# Editing a minibinder against N-acetylglutamate synthase

The target is N-acetylglutamate synthase from Micromonosporaceae, possibly just one domain of it.

Target sequence: MPDISYHGRVFVPVVVAPAVQSTEETPRGRFSQQGDLVRGEYSGGWLRGGSMVGVCDRDGTVEGVYCLAFGNGDMVAGRCRYEPTVLADGRLRIAEHWERFDGSAGVSYIEEVTDDAGATAPSRRGEEH

Starting minibinder: LKELIIESEGEDVEKLYKELFKELKNDSKFYGGPFGINWDYAYEVAKELYKDDPKVTVILEEV

Predicted starting complex, target first:
Amino acid sequence: MPDISYHGRVFVPVVVAPAVQSTEETPRGRFSQQGDLVRGEYSGGWLRGGSMVGVCDRDGTVEGVYCLAFGNGDMVAGRCRYEPTVLADGRLRIAEHWERFDGSAGVSYIEEVTDDAGATAPSRRGEEH
Amino acid sequence: LKELIIESEGEDVEKLYKELFKELKNDSKFYGGPFGINWDYAYEVAKELYKDDPKVTVILEEV
């Protein structure tokens, strides 16, 4: 069976309860992967931009570091560990175990989308958009 | 994976959620790393925001 690959996948934050806020503009994370090296680029919604780089093991767990710039001018950086779950349709859901350099820590979730209707940066070397 | 629940007697719960998210959406602590949602922080903000309203209950549950 193939190892989990993040390459070409796009994620959004998981919003479990009140759907009224899920229709607001949210960021997207666009991932690429070469071997075990995973990169993420984040933009949209409340983010002006952000990046992650990490190393993926054979189970799909990624250990990495990230930095973000928010629309309000805040900037943060930290460490993260991604723990994937493969959904029944093959999409990934990721538990993000994060610890910012300011000492705050927690767990958040992102989930893959496959019906991207908007324009996107090239996901990989000349793909449409 | 956690769910933030707001319950109320007499108030429009949808309005309470909207007020909460107005408080949160420009707060970098609401967001995890890299960009998921920090529902534990949202819970703390909601508890503070509605602490003086005895008809409002804020709950954070595992899903």

Every structure and binding outcome here was computed, not measured in an experiment.

## The binder's central loop

The first design made two edits to the binder, Y31M and G36Y, and was predicted to be harmful. In the starting baseline, Y31 lay against target W46 and F70, while G36 made a backbone hydrogen bond to target E96. The edited binder had no reliable pose, possibly because tyrosine cannot adopt every backbone shape open to glycine.

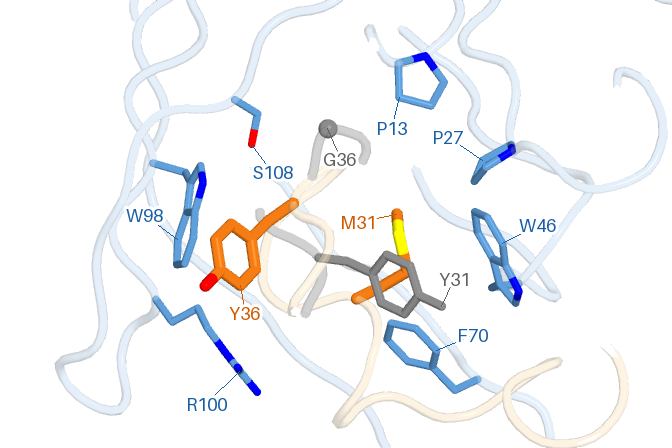
Y31M and G36Y near target W46, F70 and W98, with old side chains gray, new ones orange and target residues blue. Dashes in these pictures mark polar contacts in a single prediction; the discussion ignores those that don't recur across predictions.

Y31R with P34F was also predicted to be harmful. Binder P34 had nestled among target Y42, M52, Y66, C80, Y82 and E96. Phenylalanine may have overfilled that pocket, or arginine may have suited the aromatic patch poorly, but the model was too uncertain to say.

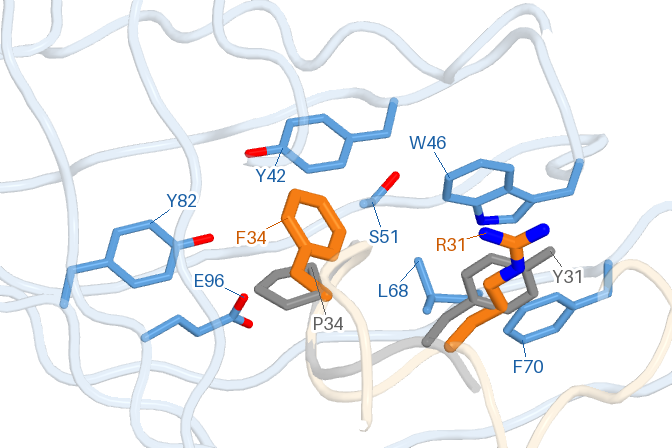
P34F and Y31R with target Y42, W46, F70 and Y82.

Next came L4Q and Y31H, a pair predicted to be harmful, with no trustworthy pose. Binder L4 had only grazed target A17, so the more polar histidine beside target W46 and F70 was the likelier culprit.

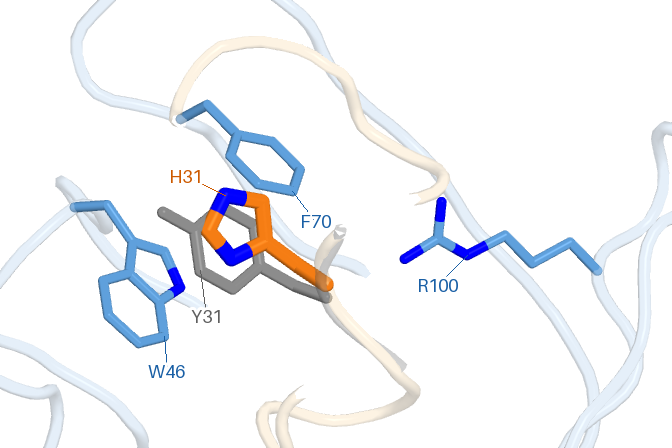
Y31H with target W46, F70 and R100.

The combination of L1Q, Y31L and I37Y was predicted to be helpful and became the baseline. Binder L31 kept the old contacts, including a backbone hydrogen bond to target R100, and added target L47. Binder Y37 reached beyond target P13 to V15, P27 and W46, while Q1 retained only its packing on target Y109. Broader nonpolar contact plausibly helped, though no edit was tested alone.

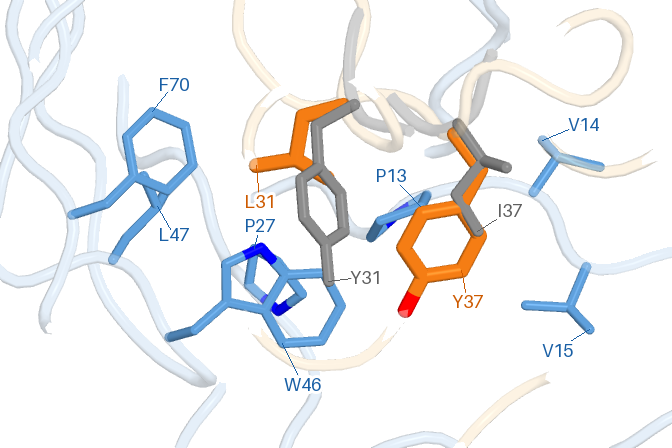
I37Y and Y31L with target P13, V15, P27, W46, L47 and F70.

L31Y, G33L and Y37I together were predicted to be very harmful, and the binder could not be placed with confidence. Two edits merely restored starting residues, which cast suspicion on G33L. That glycine had skimmed target Y66, E96 and W98, where there may be no room for a side chain.

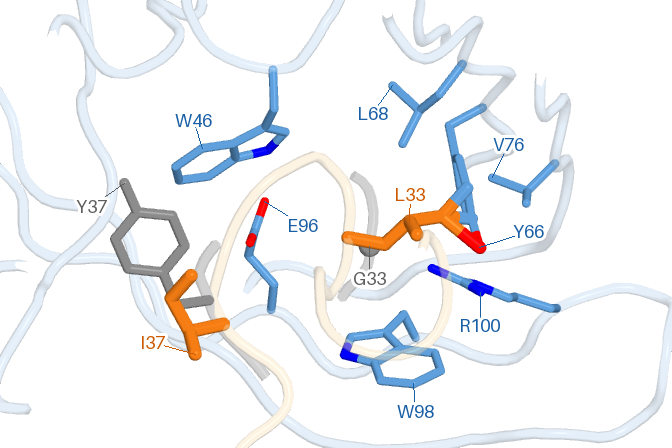
G33L and Y37I with target W46, Y66, E96 and W98.

## The N-terminal strand and the loop's flanks

Q1L with D27S was predicted to be harmless but no improvement, so the baseline stayed. Binder L1 recovered its packing on target V14 and V16, and S27, like the aspartate before it, touched the target only lightly. This suggested that glutamine at position 1 had contributed little to the earlier gain.

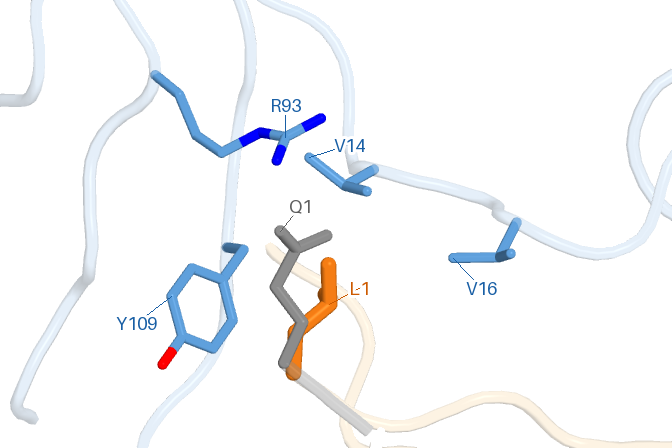
Q1L with target V14, V16 and Y109.

Another pair, L4E and K29E, was likewise predicted to be harmless and was not kept. Binder position 4 remained peripheral, while E29 formed a salt bridge with target R100, which lysine had hardly touched. Opposite charges attract, but exposed salt bridges often gain little because water competes for both partners.

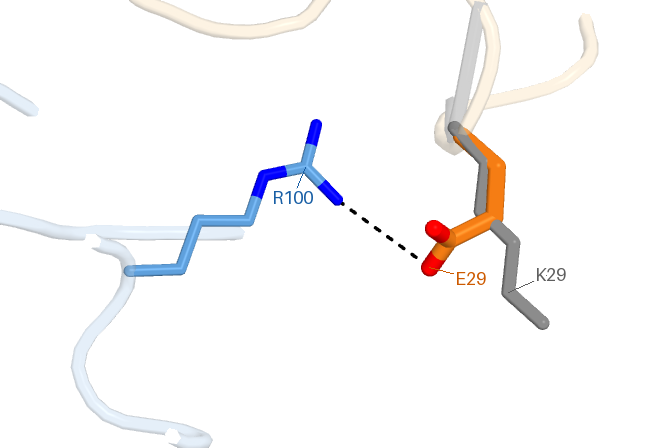
K29E with target R100.

The design carrying Y17I, N26L and S28V was predicted to be harmful and yielded no dependable pose. Binder Y17 had rested on target A17, P18 and V20, and N26 had made a backbone hydrogen bond to target N72. Valine could not reproduce the hydrogen bond from binder S28 to target D74, but the cause remained unresolved.

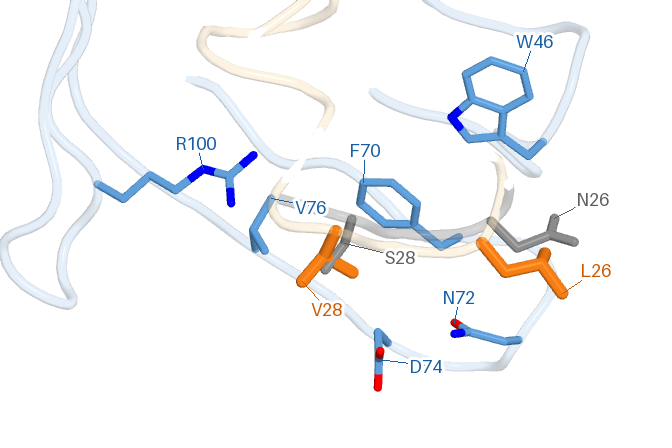
S28V and N26L with target W46, F70, N72 and D74.

## The pocket at target Y66 and the rim at W46

D27F and P34H were predicted to be very harmful together, leaving the pose uncertain. Binder D27 had only brushed target W46, whereas P34 had sat among target Y42, Y66 and Y82. Histidine is larger and more polar than proline and lacks its backbone constraint, any of which might have upset the fit.

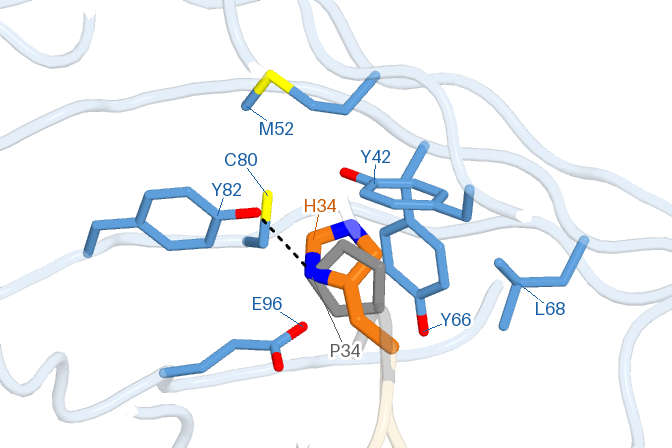
P34H with target Y42, Y66, C80 and Y82.

For L4V with L24F, the prediction was harmless, and the baseline was unchanged. Binder V4 made no lasting target contact, while F24 leaned on target W46, which leucine had scarcely reached. Binder E3 also gained hydrogen bonds to the backbone of target V16 and A17. The extra contacts brought no net benefit.

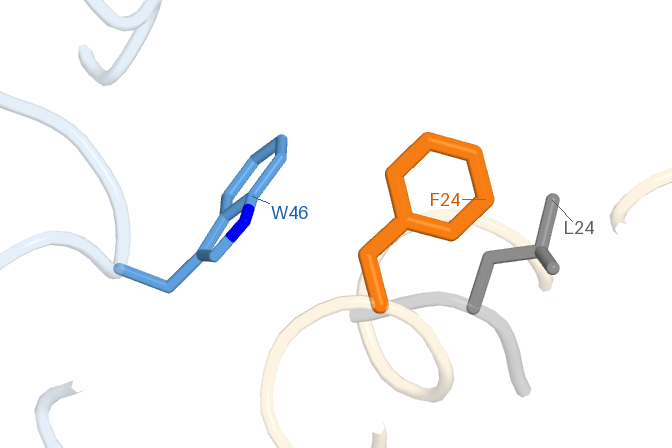
L24F with target W46.

Combining G36K with Y37W was predicted to be very harmful. Binder G36 had bonded to target E96, and Y37 had spread across target P13, V15, P27 and W46. No credible pose emerged, but this second setback involving G36 hinted that the loop relies on glycine there. Tryptophan may also have been too bulky.

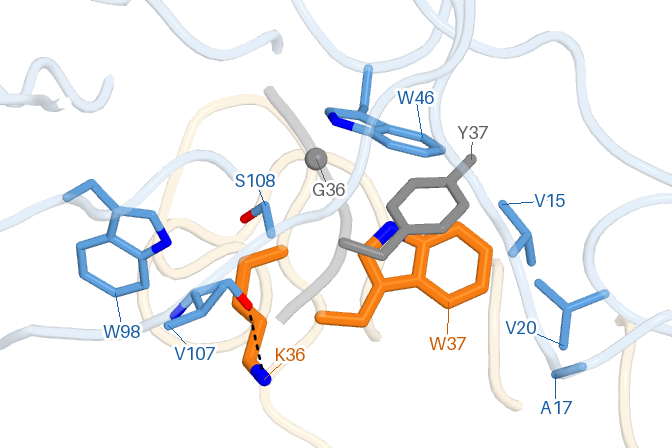
Y37W and G36K with target V15, W46 and W98.

E3F, S28I and F30S were predicted to be harmless as a group and were not carried forward. Binder F3 added target V14 to its contact with V16, and S30 still met target W46. Binder I28 gave up the hydrogen bond to target D74, but gained V76 and kept the backbone bond to R100. The D74 bond therefore looked dispensable, weakening it as an explanation for the S28V design.

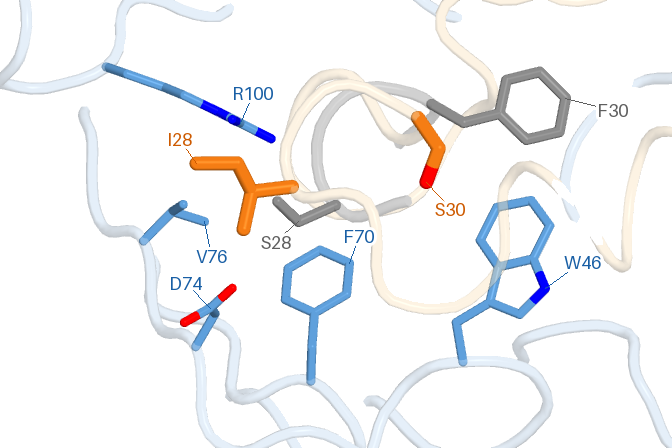
S28I and F30S with target W46, F70, D74, V76 and R100.

The edits F21W, D27Y and Y37S were predicted to be harmful, with no convincing pose. Binder F21 had touched target V20, and D27 had been marginal. Serine is too short to cover the nonpolar surface beneath binder Y37, though either new aromatic could also have interfered.

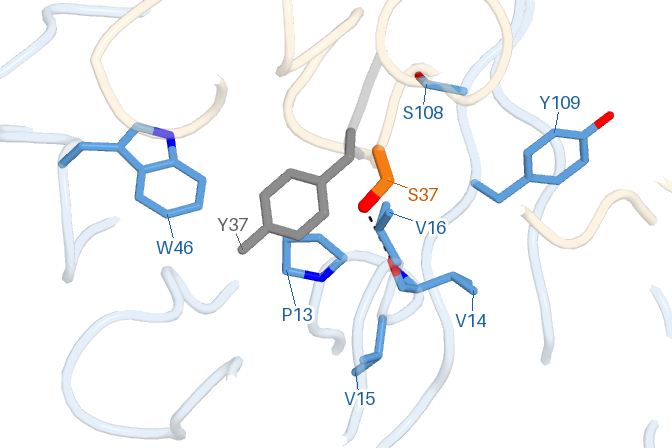
Y37S with target P13, V15 and W46.

## The tip of the loop

L31Y returned alongside G33F, and the result was predicted to be very harmful. The model could not settle on a pose. Tyrosine at binder position 31 had been accommodated at the start, so crowding by F33 near target Y66 and W98 seemed the more likely cause.

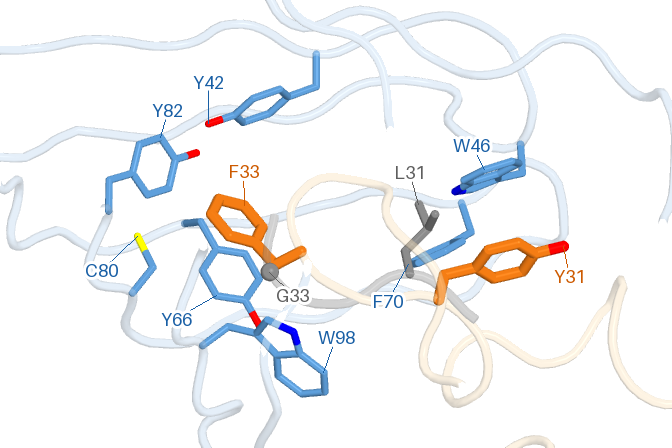
G33F and L31Y with target W46, Y66, F70 and W98.

G32R with P34L was predicted to be very harmful too, again without a reliable pose. Binder G32 had made a backbone hydrogen bond to target R100, so arginine risked both crowding and charge repulsion. Leucine preserved the nonpolar character of binder P34, but not its compact, rigid ring.

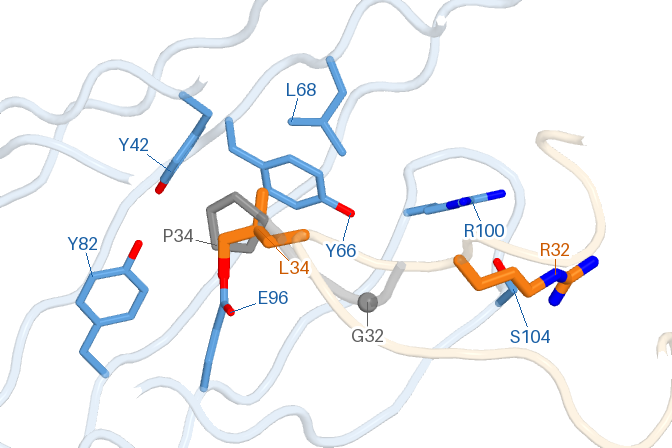
P34L and G32R with target Y42, Y66, Y82 and R100.

The pairing of N26F and P34W was predicted to be harmful, and its pose was doubtful. Binder N26 had contacted target W46 and N72, while tryptophan was probably too large for the proline's pocket. Every replacement of binder P34 had fared poorly, although each came with another edit.

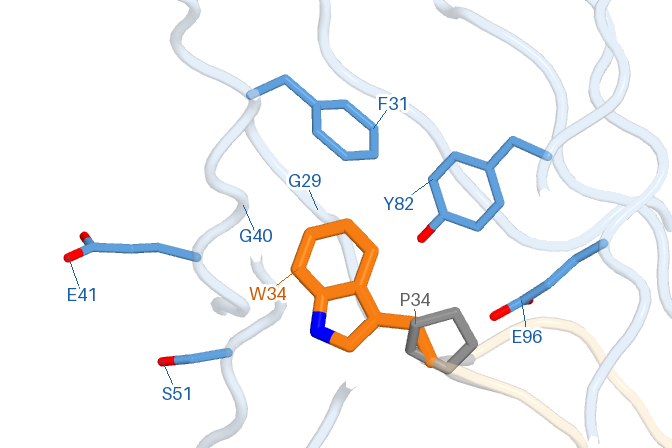
P34W with target G29, S51, Y82 and E96.

K25M with F35I was predicted to be helpful, making it the new baseline. Binder K25 had barely reached target E25, whereas M25 packed against target W46, a good partner for methionine's flexible, nonpolar chain. Binder I35 kept target P27, R28, Y42 and I110 but released F11, V12, P13 and G29.

The smaller residue may have let the loop reseat: binder D27 gained a backbone hydrogen bond to target W46, while binder G32 lost its bond to target R100. Neither edit could be credited alone.

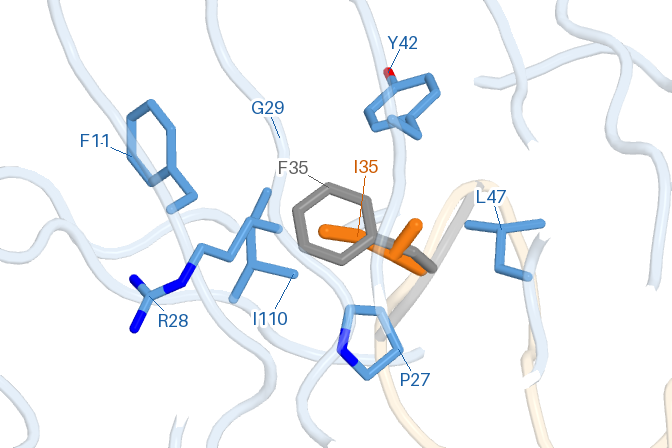
F35I with target F11, P27, R28, Y42 and I110.

G33A plus I35S was predicted to be very harmful and gave no secure pose. Even a methyl group may have crowded the gap between binder G33 and target Y66 and W98. Alternatively, serine may have been too small and polar to replace binder I35 against target Y42 and I110.

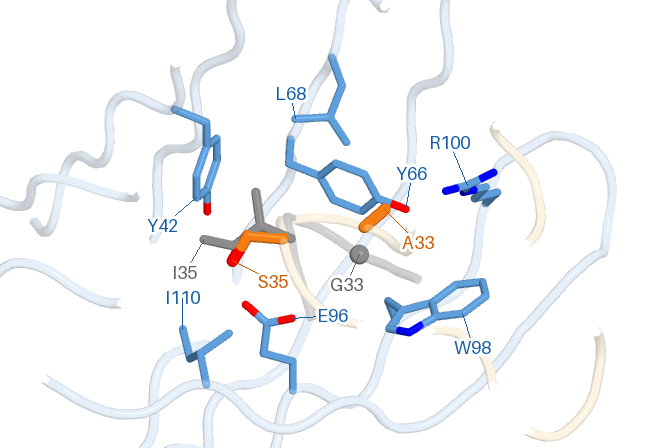
I35S and G33A with target Y42, Y66, W98 and I110.

## The strand beside target V16

E3R with D27S was predicted to be very helpful and was carried forward. Binder R3 packed on target V16 as glutamate had, and S27 kept the backbone hydrogen bond to target W46. Elsewhere, binder Y17 gained target A19, binder L31 regained target L47, and binder E14 left target V20.

These modest shifts did not explain so large a gain. Both edits made the binder less negative, which might suit a target rich in acidic residues. However, D27S had appeared in a neutral design on an earlier baseline, and E3R was never tested alone.

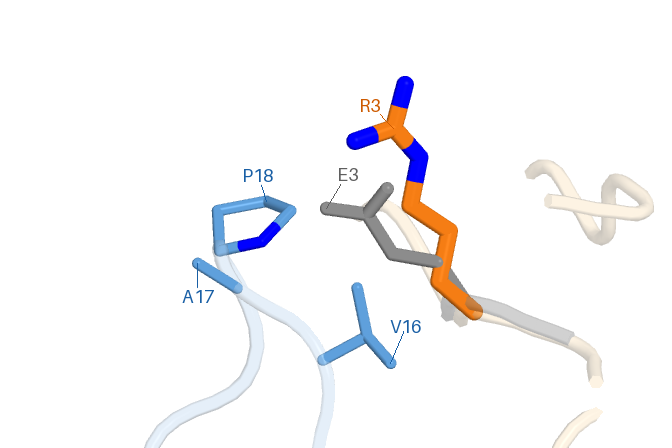
E3R with target V16, A17 and P18.

## What this target wants

That last design was the best overall, with a confidently modelled interface and a large predicted improvement over the start. It carried L1Q, E3R, K25M, D27S, Y31L, F35I and I37Y.

Final minibinder: QKRLIIESEGEDVEKLYKELFKELMNSSKFLGGPIGYNWDYAYEVAKELYKDDPKVTVILEEV

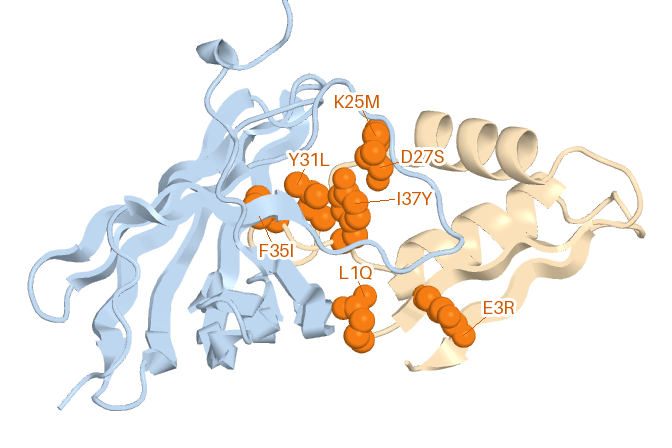
The final complex, with the target pale blue, the binder pale orange and side chains that differ from the start as orange spheres.

The predictions favor an interface carried by the binder's loop from position 25 to 37. At its center, they favor keeping G32, G33, P34 and G36, with the proline among target Y42, Y66 and Y82. Backbone hydrogen bonds from the loop to target W46, Y66, N72, E96 and R100 helped anchor the final model.

Around that center, they favor nonpolar or aromatic side chains: methionine at binder position 25 against target W46, leucine at 31 against target W46, L47 and F70, isoleucine at 35 against target Y42 and I110, and tyrosine at 37 over target P13, V15 and P27. Arginine at binder position 3 and serine at 27 were favored together, for unclear reasons. Binder positions 1, 4, 24, 29 and 30 looked more forgiving.

Because edits always came in groups, these preferences remain inferences. The predictions argue against polar or charged residues at binder position 31, serine at 35 or 37, and above all any replacement of the central proline or its nearby glycines.